# Fitting a nanobody to a Pseudomonas pilin assembly protein

The surface this nanobody covered on its target, a Pseudomonas pilin assembly protein, was made of two helical stretches and the loops beside them. The helices presented tyrosines and acidic side chains, while the loops were rich in glycine, alanine and serine.

Target sequence: MNAKTLVASWIAEKQHYLHSLQTTPTSSAAARLRDLALPAEQQAQVLALLDCALSDQLYTLLLGLDGAASVGGLQHDFALYNEAGQALTGSGELEAEAYAQLHEAQA

Starting nanobody: EVQLVESGGGLVQPGGSLTLSCAASGFTVSSYRMAWYRQAPGKKRELVAGVTTRGKTNYMDSVKGRFTISRDNAKNSVYLQMNSLRAEDTAVYYCAAFNADDPLEIYWGQGTLVTVSS

Computed backbone of the complex, before any changes:
């Protein structure tokens, strides 16, 4: 796993979550969406908004892991390693992949 | 008004050196994550070098040992010293500023062209 595949996996997890909001009625978020009883067009708009908002948050958190942004008002030098002991943070690669895949691609 | 103005690009032979400058106005460079990106024709824009608000620098592997980013707070400027230039370094180079507290707020310069050719 490298920075590129890590970011891709987080995006895949976001897509899985967005799908589950429509298919898993027992989750708290899915229940709240269902209780709004939106017309189909409005529900699609809410899901598109959630997609954008989640992408923004993943981008910010990934930059935070790489020390390029604040998380909760604080900046830290986090260290994250894959199973082979290779660093995923500290080189700027995680920041660059987050920008390319979540910010630039979503624009 | 926020502006980033790059300068120092040009034509240089392989093995040569250039210094790129980025003058900022409308904000203080020490308060932002400052970075140089580059974009070659037909390619995605890629990170070259960056410096955090705390002064930590990072470099893409292909430029490590050849490029140095620095920040001069008194001149509100950021520099990229490029040594041992290769044909593969040919690109438009952009200065970027990321708000560390809200990194969705990004400012870009206009870019400066660096051409490395015999």
């Amino acid at each position: 796993m490298n920075a590129k595949t890590l970011v891709a996996s987080w995006i895949a997890e976001k897509q899985h979550y967005l799908h589950s909001l429509q298919t898993t009625p027992t989750s708290s978020a899915a229940a709240r969406l269902r209780d709004l009883a939106l017309p189909a067009e409005q529900q699609a708009q809410v899901l598109a908004l959630l997609d954008c908002a989640l992408s923004d948050q993943l981008y910010t958190l990934l930059l935070g892991l790489d020390g390029a942004a604040s998380v909760g008002g604080l900046q830290h030098d986090f260290a994250l390693y894959n199973e082979a002991g290779q660093a995923l943070t500290g080189s700027g690669e995680l920041e660059a992949e987050a920008y390319a895949q979540l910010h630039e691609a979503q624009a | 008004e926020v502006q980033l103005v790059e300068s120092g690009g040009g034509l240089v032979q392989p093995g040569g050196s250039l210094t790129l400058s980025c003058a900022a106005s409308g904000f203080t460079v020490s308060s932002y994550r400052m970075a140089w990106y580059r974009q070659a024709p037909g390619k995605k824009r890629e990170l070259v070098a960056g410096v955090t608000t705390r002064g930590k620098t990072n470099y893409m592997d292909s430029v490590k040992g050849r490029f140095t980013i620095s920040r001069d707070n008194a001149k509100n400027s950021v520099y990229l010293q490029m040594n041992s230039l290769r044909a593969e370094d040919t690109a438009v180079y952009y200065c970027a500023a990321f708000n560390a507290d809200d990194p969705l707020e990004i400012y870009w310069g206009q870019g400066t062209l660096v051409t490395v050719s015999s």

Residues are numbered sequentially along each chain, without an antibody scheme. At the start, the binder's CDR3 loop lay across target Tyr59, Ser70 and Tyr99. CDR2 reached target Asp77 and Ser91, and Arg33 in CDR1 formed a salt bridge with target Glu95.

All structures and binding outcomes here were predicted, with no experiment behind them. Each design was built on the best so far, called the baseline, and compared with it. Mutations were carried forward only where stated.

## 1. Thr52Gln

Thr52Gln in CDR2 left computed binding about level. Threonine had only grazed target Gly67, whereas the longer glutamine rested against it and hydrogen-bonded to the backbone of target Asp66. Binder Lys56 lost its salt bridge to target Asp77, possibly offsetting the gain.

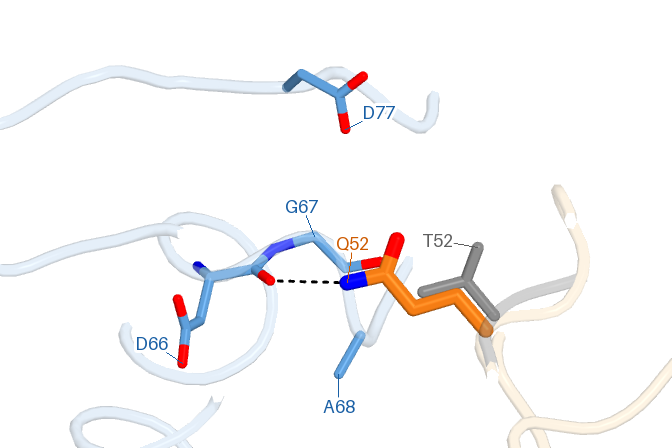
Thr52Gln, with the old side chain gray, the new one orange, and target Asp66, Gly67, Ala68 and Asp77 blue. In every panel, a dashed line is a polar contact in that particular model; the text follows the consensus of the predictions, so the two can differ.

## 2. Thr52Gln + Phe98His

With Thr52Gln + Phe98His, the modelled interface improved, and both mutations entered the baseline. Gln52 repeated its contacts. In CDR3, position 98 traded packing against target Tyr99 for a hydrogen bond to the backbone of target Ala68, something a phenylalanine ring cannot offer. Binder Pro103 lost its contacts with target Tyr59 and Leu63. Since Thr52Gln alone had been neutral, histidine apparently made the difference, at least alongside glutamine.

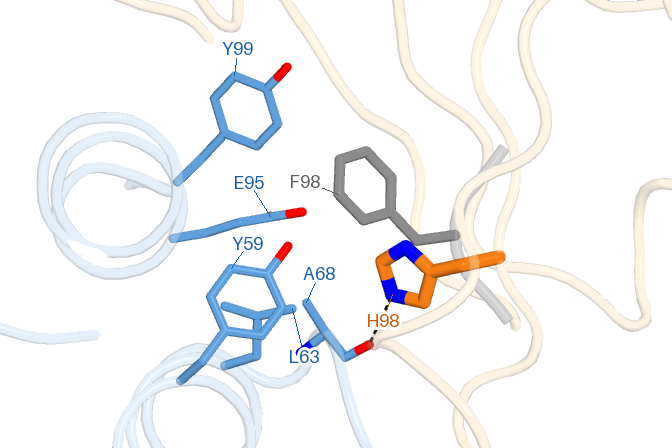
Phe98His among target Tyr59, Leu63, Ala68, Glu95 and Tyr99.

## 3. Ala100Gln + Pro103Met

Ala100Gln + Pro103Met underperformed badly in silico. Both original CDR3 residues had nestled against target Ala69, and Ala100 had shared a backbone hydrogen bond with target Ser70. The variant could not be placed reliably. Longer side chains may not have fitted, but neither mutation could be blamed individually.

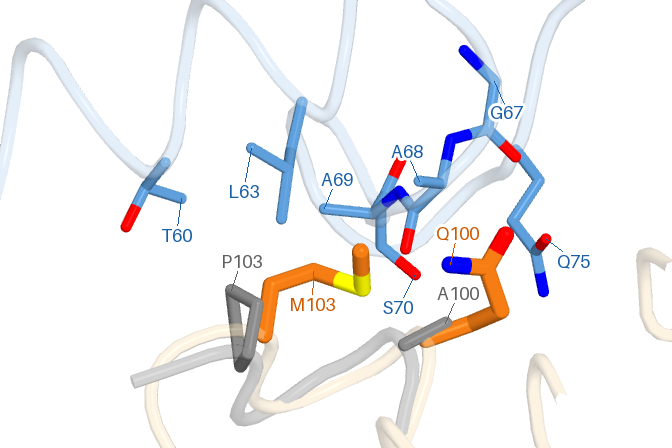
Ala100Gln + Pro103Met laid onto the baseline pose, near target Thr60, Ala69 and Ser70.

## 4. Arg54His

Predicted affinity decreased sharply with Arg54His. The CDR2 arginine had lain against target Gln75 and formed a salt bridge with Asp77, which the shorter histidine hardly reached. Binder Gln52 and His98 also lost their hydrogen bonds to the target backbone, so the cost may have come from a wider disturbance.

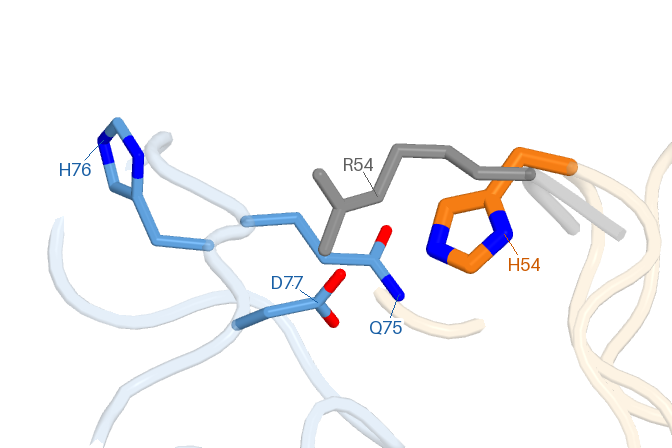
Arg54His beside target Gln75, His76 and Asp77.

## 5. Gln52Ser + Leu104Met

Computed binding went down with Gln52Ser + Leu104Met. Serine lost the bond to target Asp66, and binder His98 lost its bond to target Ala68. In CDR3, methionine kept leucine's contacts with target Asp56 and Tyr59 and added target His103, evidently without making up for the losses.

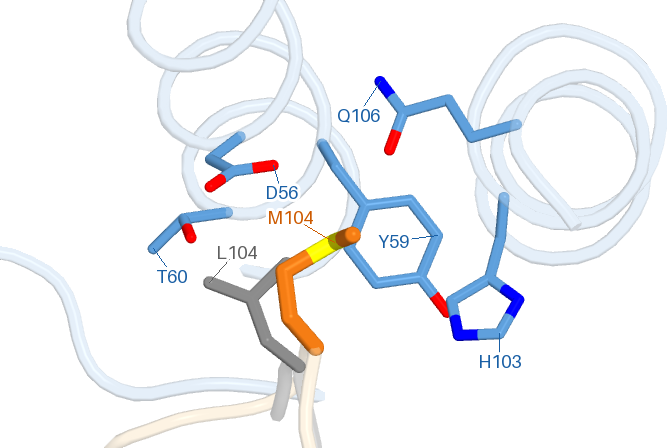
Leu104Met near target Asp56, Tyr59 and His103.

## 6. Gln52Arg

Gln52Arg matched the baseline in silico. Arginine preserved the bond to the backbone of target Asp66 and added salt bridges to target Asp66 and Glu95. These brought no net gain, perhaps because pulling charged groups out of water carries its own cost.

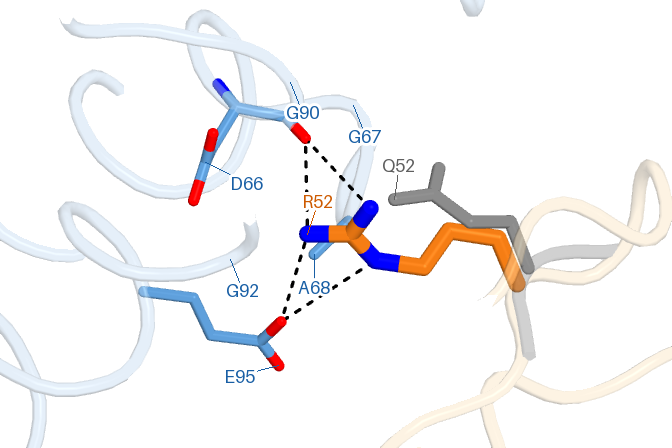
Gln52Arg with target Asp66, Gly67, Ala68 and Glu95.

## 7. Ala100Gly + Asp101Thr

Predicted affinity held steady with Ala100Gly + Asp101Thr. Glycine gave up alanine's packing against target Ala69 and Gln75 but gained backbone hydrogen bonding to target Ser70, while threonine lost aspartate's bond to that serine. Binder His98 also lost its bond to target Ala68, so that loss was not always decisive.

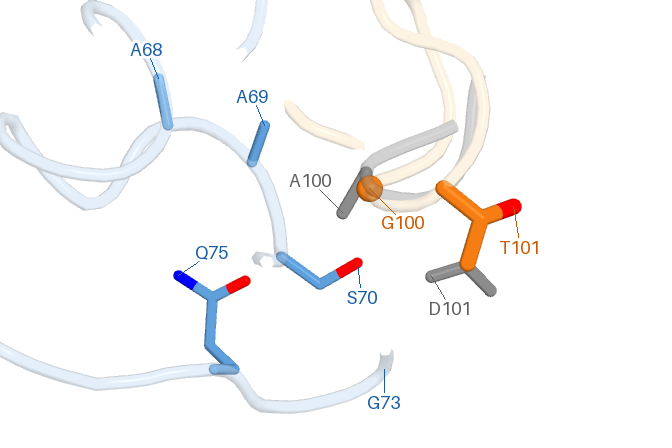
Ala100Gly + Asp101Thr beside target Ala69, Ser70 and Gln75.

## 8. Asp102Tyr

Asp102Tyr increased predicted affinity and joined the baseline. Neither residue at this CDR3 position made a lasting contact with the target, so contacts did not explain the result. Removing a negative charge near an acidic surface may have helped.

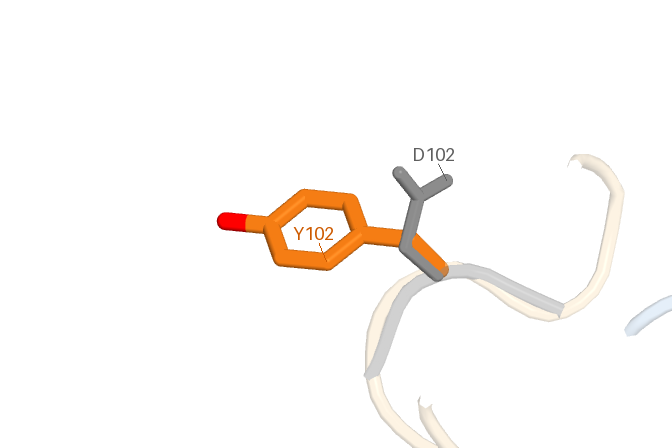
Asp102Tyr, with no target residue close enough to draw.

## 9. Arg54Gln

Arg54Gln made little difference to computed binding. Arginine's contact with target His76 and salt bridge to Asp77 disappeared, and glutamine merely brushed that loop. The salt bridge therefore looked dispensable in this baseline.

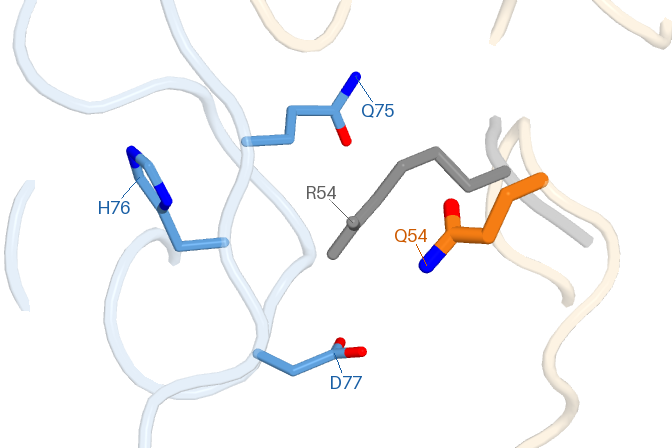
Arg54Gln near target Gln75, His76 and Asp77.

## 10. Pro103Met + Ile106Phe

The modelled interface deteriorated severely with Pro103Met + Ile106Phe. In CDR3, proline had sat against target Thr60 and Ala69, and isoleucine against target Tyr99. No trustworthy arrangement emerged for the variant. Design 3 also contained Pro103Met, suggesting that proline's rigid ring mattered, though the mutation was never tested alone.

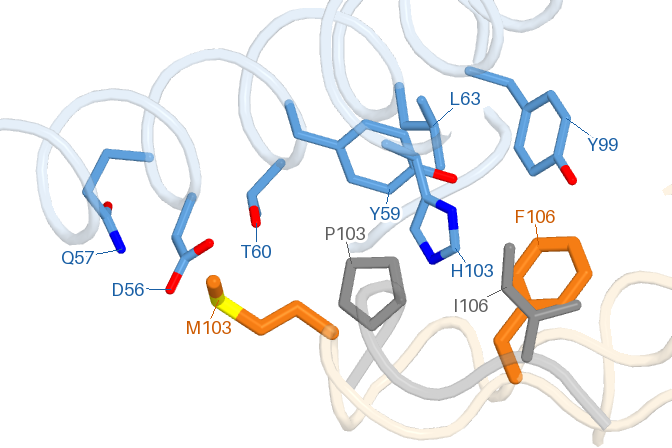
Pro103Met + Ile106Phe laid onto the baseline pose, near target Tyr59, Thr60 and Tyr99.

## 11. Ala100Asn

Ala100Asn underperformed in silico. Asparagine retained the backbone pairing with target Ser70 and hydrogen-bonded to target Gln75. However, binder Thr53 lost its own bond to that glutamine, and binder His98 lost its bond to target Ala68. The larger side chain may have made its contacts at its neighbors' expense.

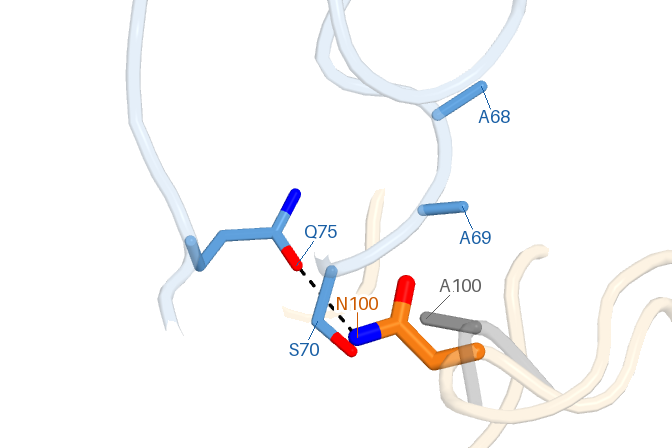
Ala100Asn with target Ala68, Ala69, Ser70 and Gln75.

## 12. Asn58Phe

Computed binding went up with Asn58Phe, which was carried forward. Both side chains at this CDR2 position lay against target Ser91 and Gly92, and binder Thr53 lost its bond to target Gln75. No new contact explained the gain, although a less polar group may have been easier to bury against this loop.

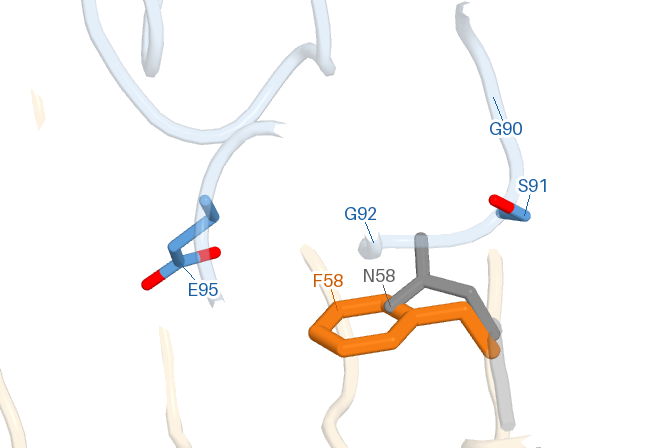
Asn58Phe beside target Gly90, Ser91, Gly92 and Glu95.

## 13. Gln52Ser

Gln52Ser on its own decreased predicted affinity. Glutamine had bonded to the backbone of target Asp66 and covered Gly67 and Ala68, while serine only skimmed target Gly67. Reach probably mattered, since the long arginine had served equally well, although glutamine had shown no advantage over threonine before His98 arrived.

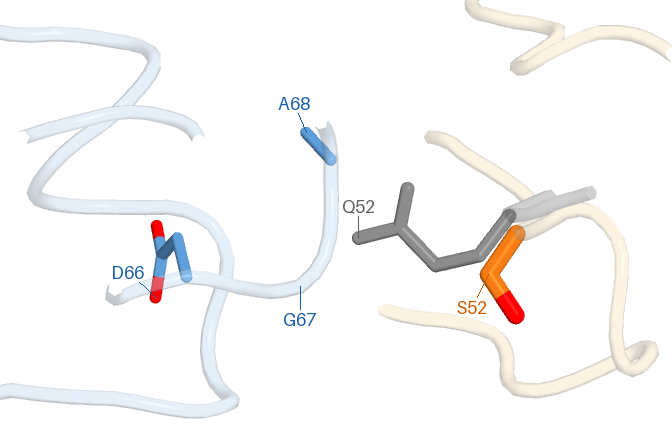
Gln52Ser near target Asp66, Gly67 and Ala68.

## 14. Phe58Thr

With Phe58Thr, the modelled interface was about as good as before. Threonine touched the same target residues, Ser91 and Gly92. An aromatic ring was apparently unnecessary, and threonine's methyl group may have supplied nonpolar surface that asparagine lacked.

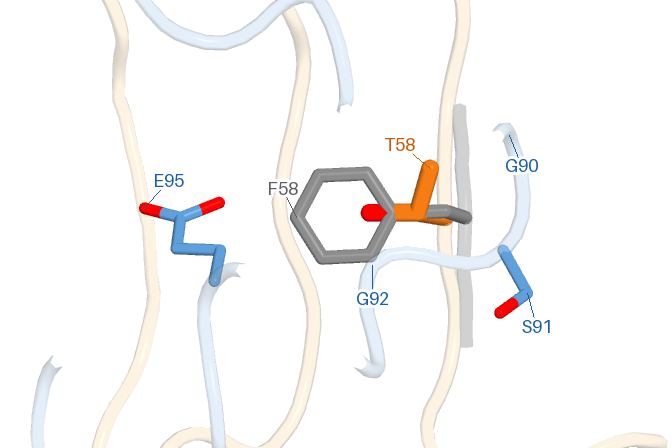
Phe58Thr with target Gly90, Ser91, Gly92 and Glu95.

## 15. Arg54Ser

Arg54Ser left predicted affinity essentially unchanged. Arginine had engaged target Gln75, His76 and Asp77, and serine held on to none of them. Together with Arg54Gln, this suggested that histidine's earlier penalty reflected something beyond a missing salt bridge, or depended on the earlier baseline.

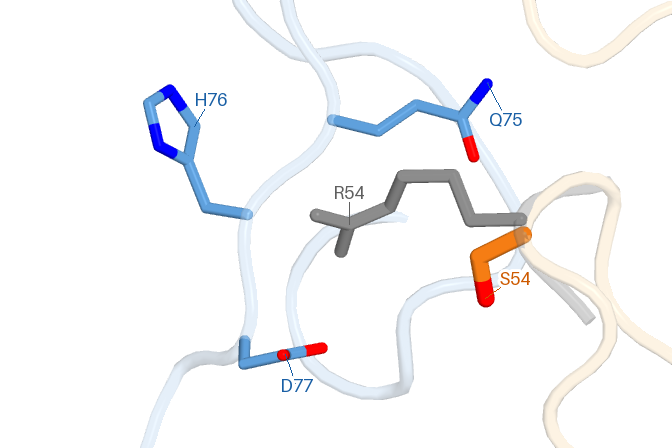
Arg54Ser beside target Gln75, His76 and Asp77.

## 16. Leu104Gln

Leu104Gln performed on a par with the baseline in silico. Leucine had leaned on target Asp56 and Tyr59. Glutamine lost the tyrosine contact but hydrogen-bonded to target Thr60 and the Asp56 backbone, seemingly an even exchange of nonpolar for polar contacts.

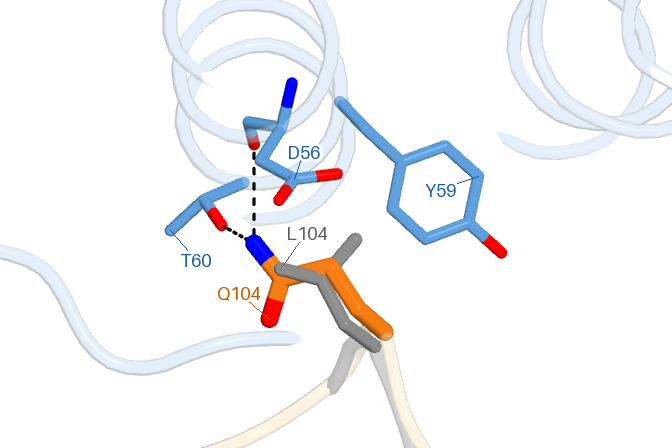
Leu104Gln near target Asp56, Tyr59 and Thr60.

## 17. Leu104Pro

Leu104Pro sent computed binding steeply down. Proline kept leucine's partners and added a backbone hydrogen bond to target His103. Elsewhere in CDR3, however, His98 lost its bond to target Ala68, and Ala100 lost its packing against target Ala69 and Gln75. Because glutamine had been tolerated, proline's restricted backbone plausibly distorted the loop.

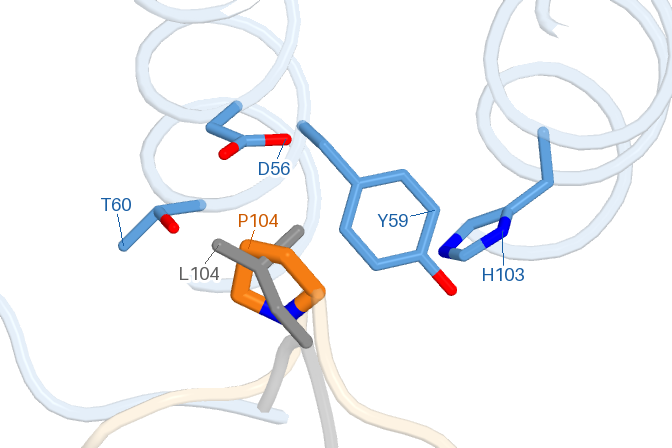
Leu104Pro with target Asp56, Tyr59, Thr60 and His103.

## 18. His98Arg

His98Arg caused a large decrease in predicted affinity. Arginine replaced the bond to target Ala68 with a hydrogen bond to Tyr59, packing against Leu63 and a salt bridge to Glu95, all on the target. Binder Gln52 also lost contact with target Ala68. Despite its new partners, a long, charged side chain may have been hard to accommodate here.

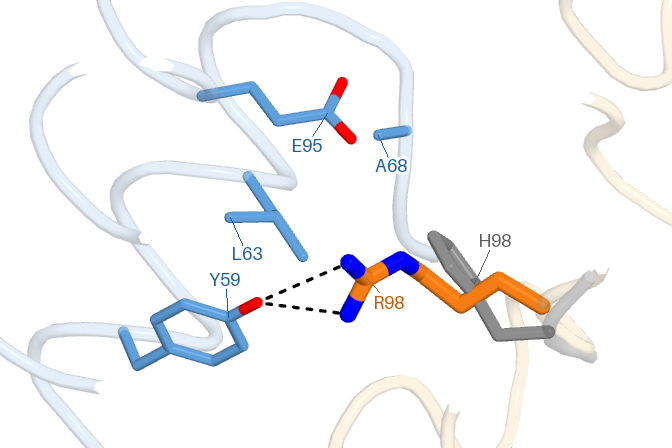
His98Arg among target Tyr59, Leu63, Ala68 and Glu95.

## 19. His98Leu + Asp101Ser

The modelled interface deteriorated with His98Leu + Asp101Ser. Hydrogen bonds to target Ala68 and Ser70 gave way to glancing contacts with target Leu63 and Ser70. Leucine's side chain cannot hydrogen-bond, but its effect could not be separated from serine's.

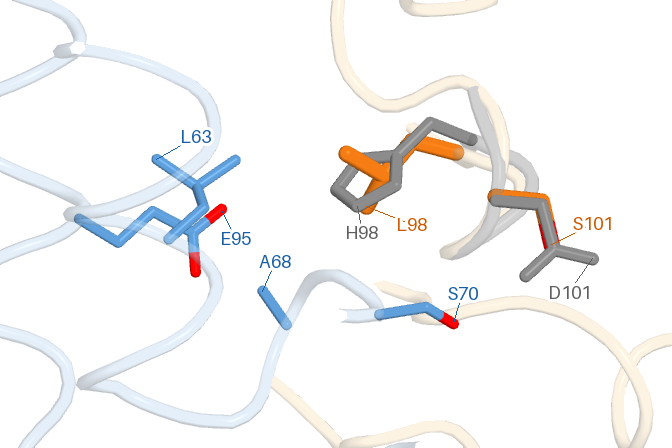
His98Leu + Asp101Ser near target Leu63, Ala68 and Ser70.

## The resulting nanobody

Design 12 was the best overall. It carried Thr52Gln + Asn58Phe + Phe98His + Asp102Tyr, far outperformed the starting nanobody in silico, and had a confidently predicted interface.

Final nanobody: EVQLVESGGGLVQPGGSLTLSCAASGFTVSSYRMAWYRQAPGKKRELVAGVQTRGKTFYMDSVKGRFTISRDNAKNSVYLQMNSLRAEDTAVYYCAAHNADYPLEIYWGQGTLVTVSS

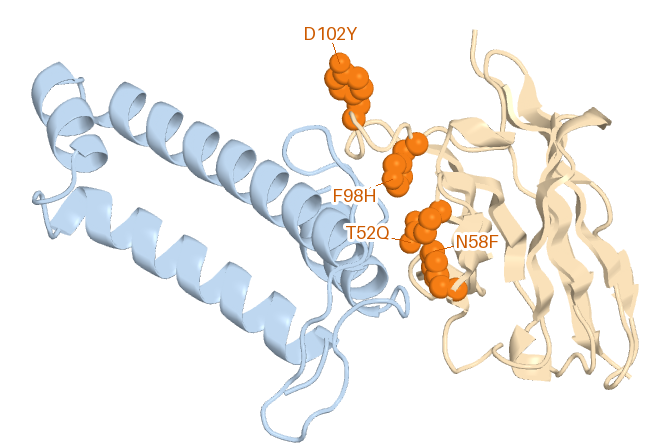
The final complex, with the target pale blue, the binder pale orange and the mutated side chains as orange spheres.

## What this target wants from a binder

The predictions favored polar side chains that reached the backbone of the target's Asp66 to Ala68 stretch: glutamine or arginine at binder position 52, together with histidine at 98. They also favored phenylalanine or threonine at binder position 58, against target Ser91 and Gly92, and tyrosine over aspartate at binder position 102.

The rest of CDR3 fared best in the models with a small residue at 100, proline retained at 103, and leucine or glutamine at 104. Binder Tyr37, Ile106 and Trp108 gathered around target Tyr99, and binder Arg33 paired with target Glu95, though none of these was tested individually.

The predictions argued against serine at binder position 52, histidine at 54, arginine at 98, asparagine at 100, proline at 104, and both pairs containing Pro103Met. Extra salt bridges brought no computed gain, and new contacts tended not to pay when they came with lost bonds to the target's backbone.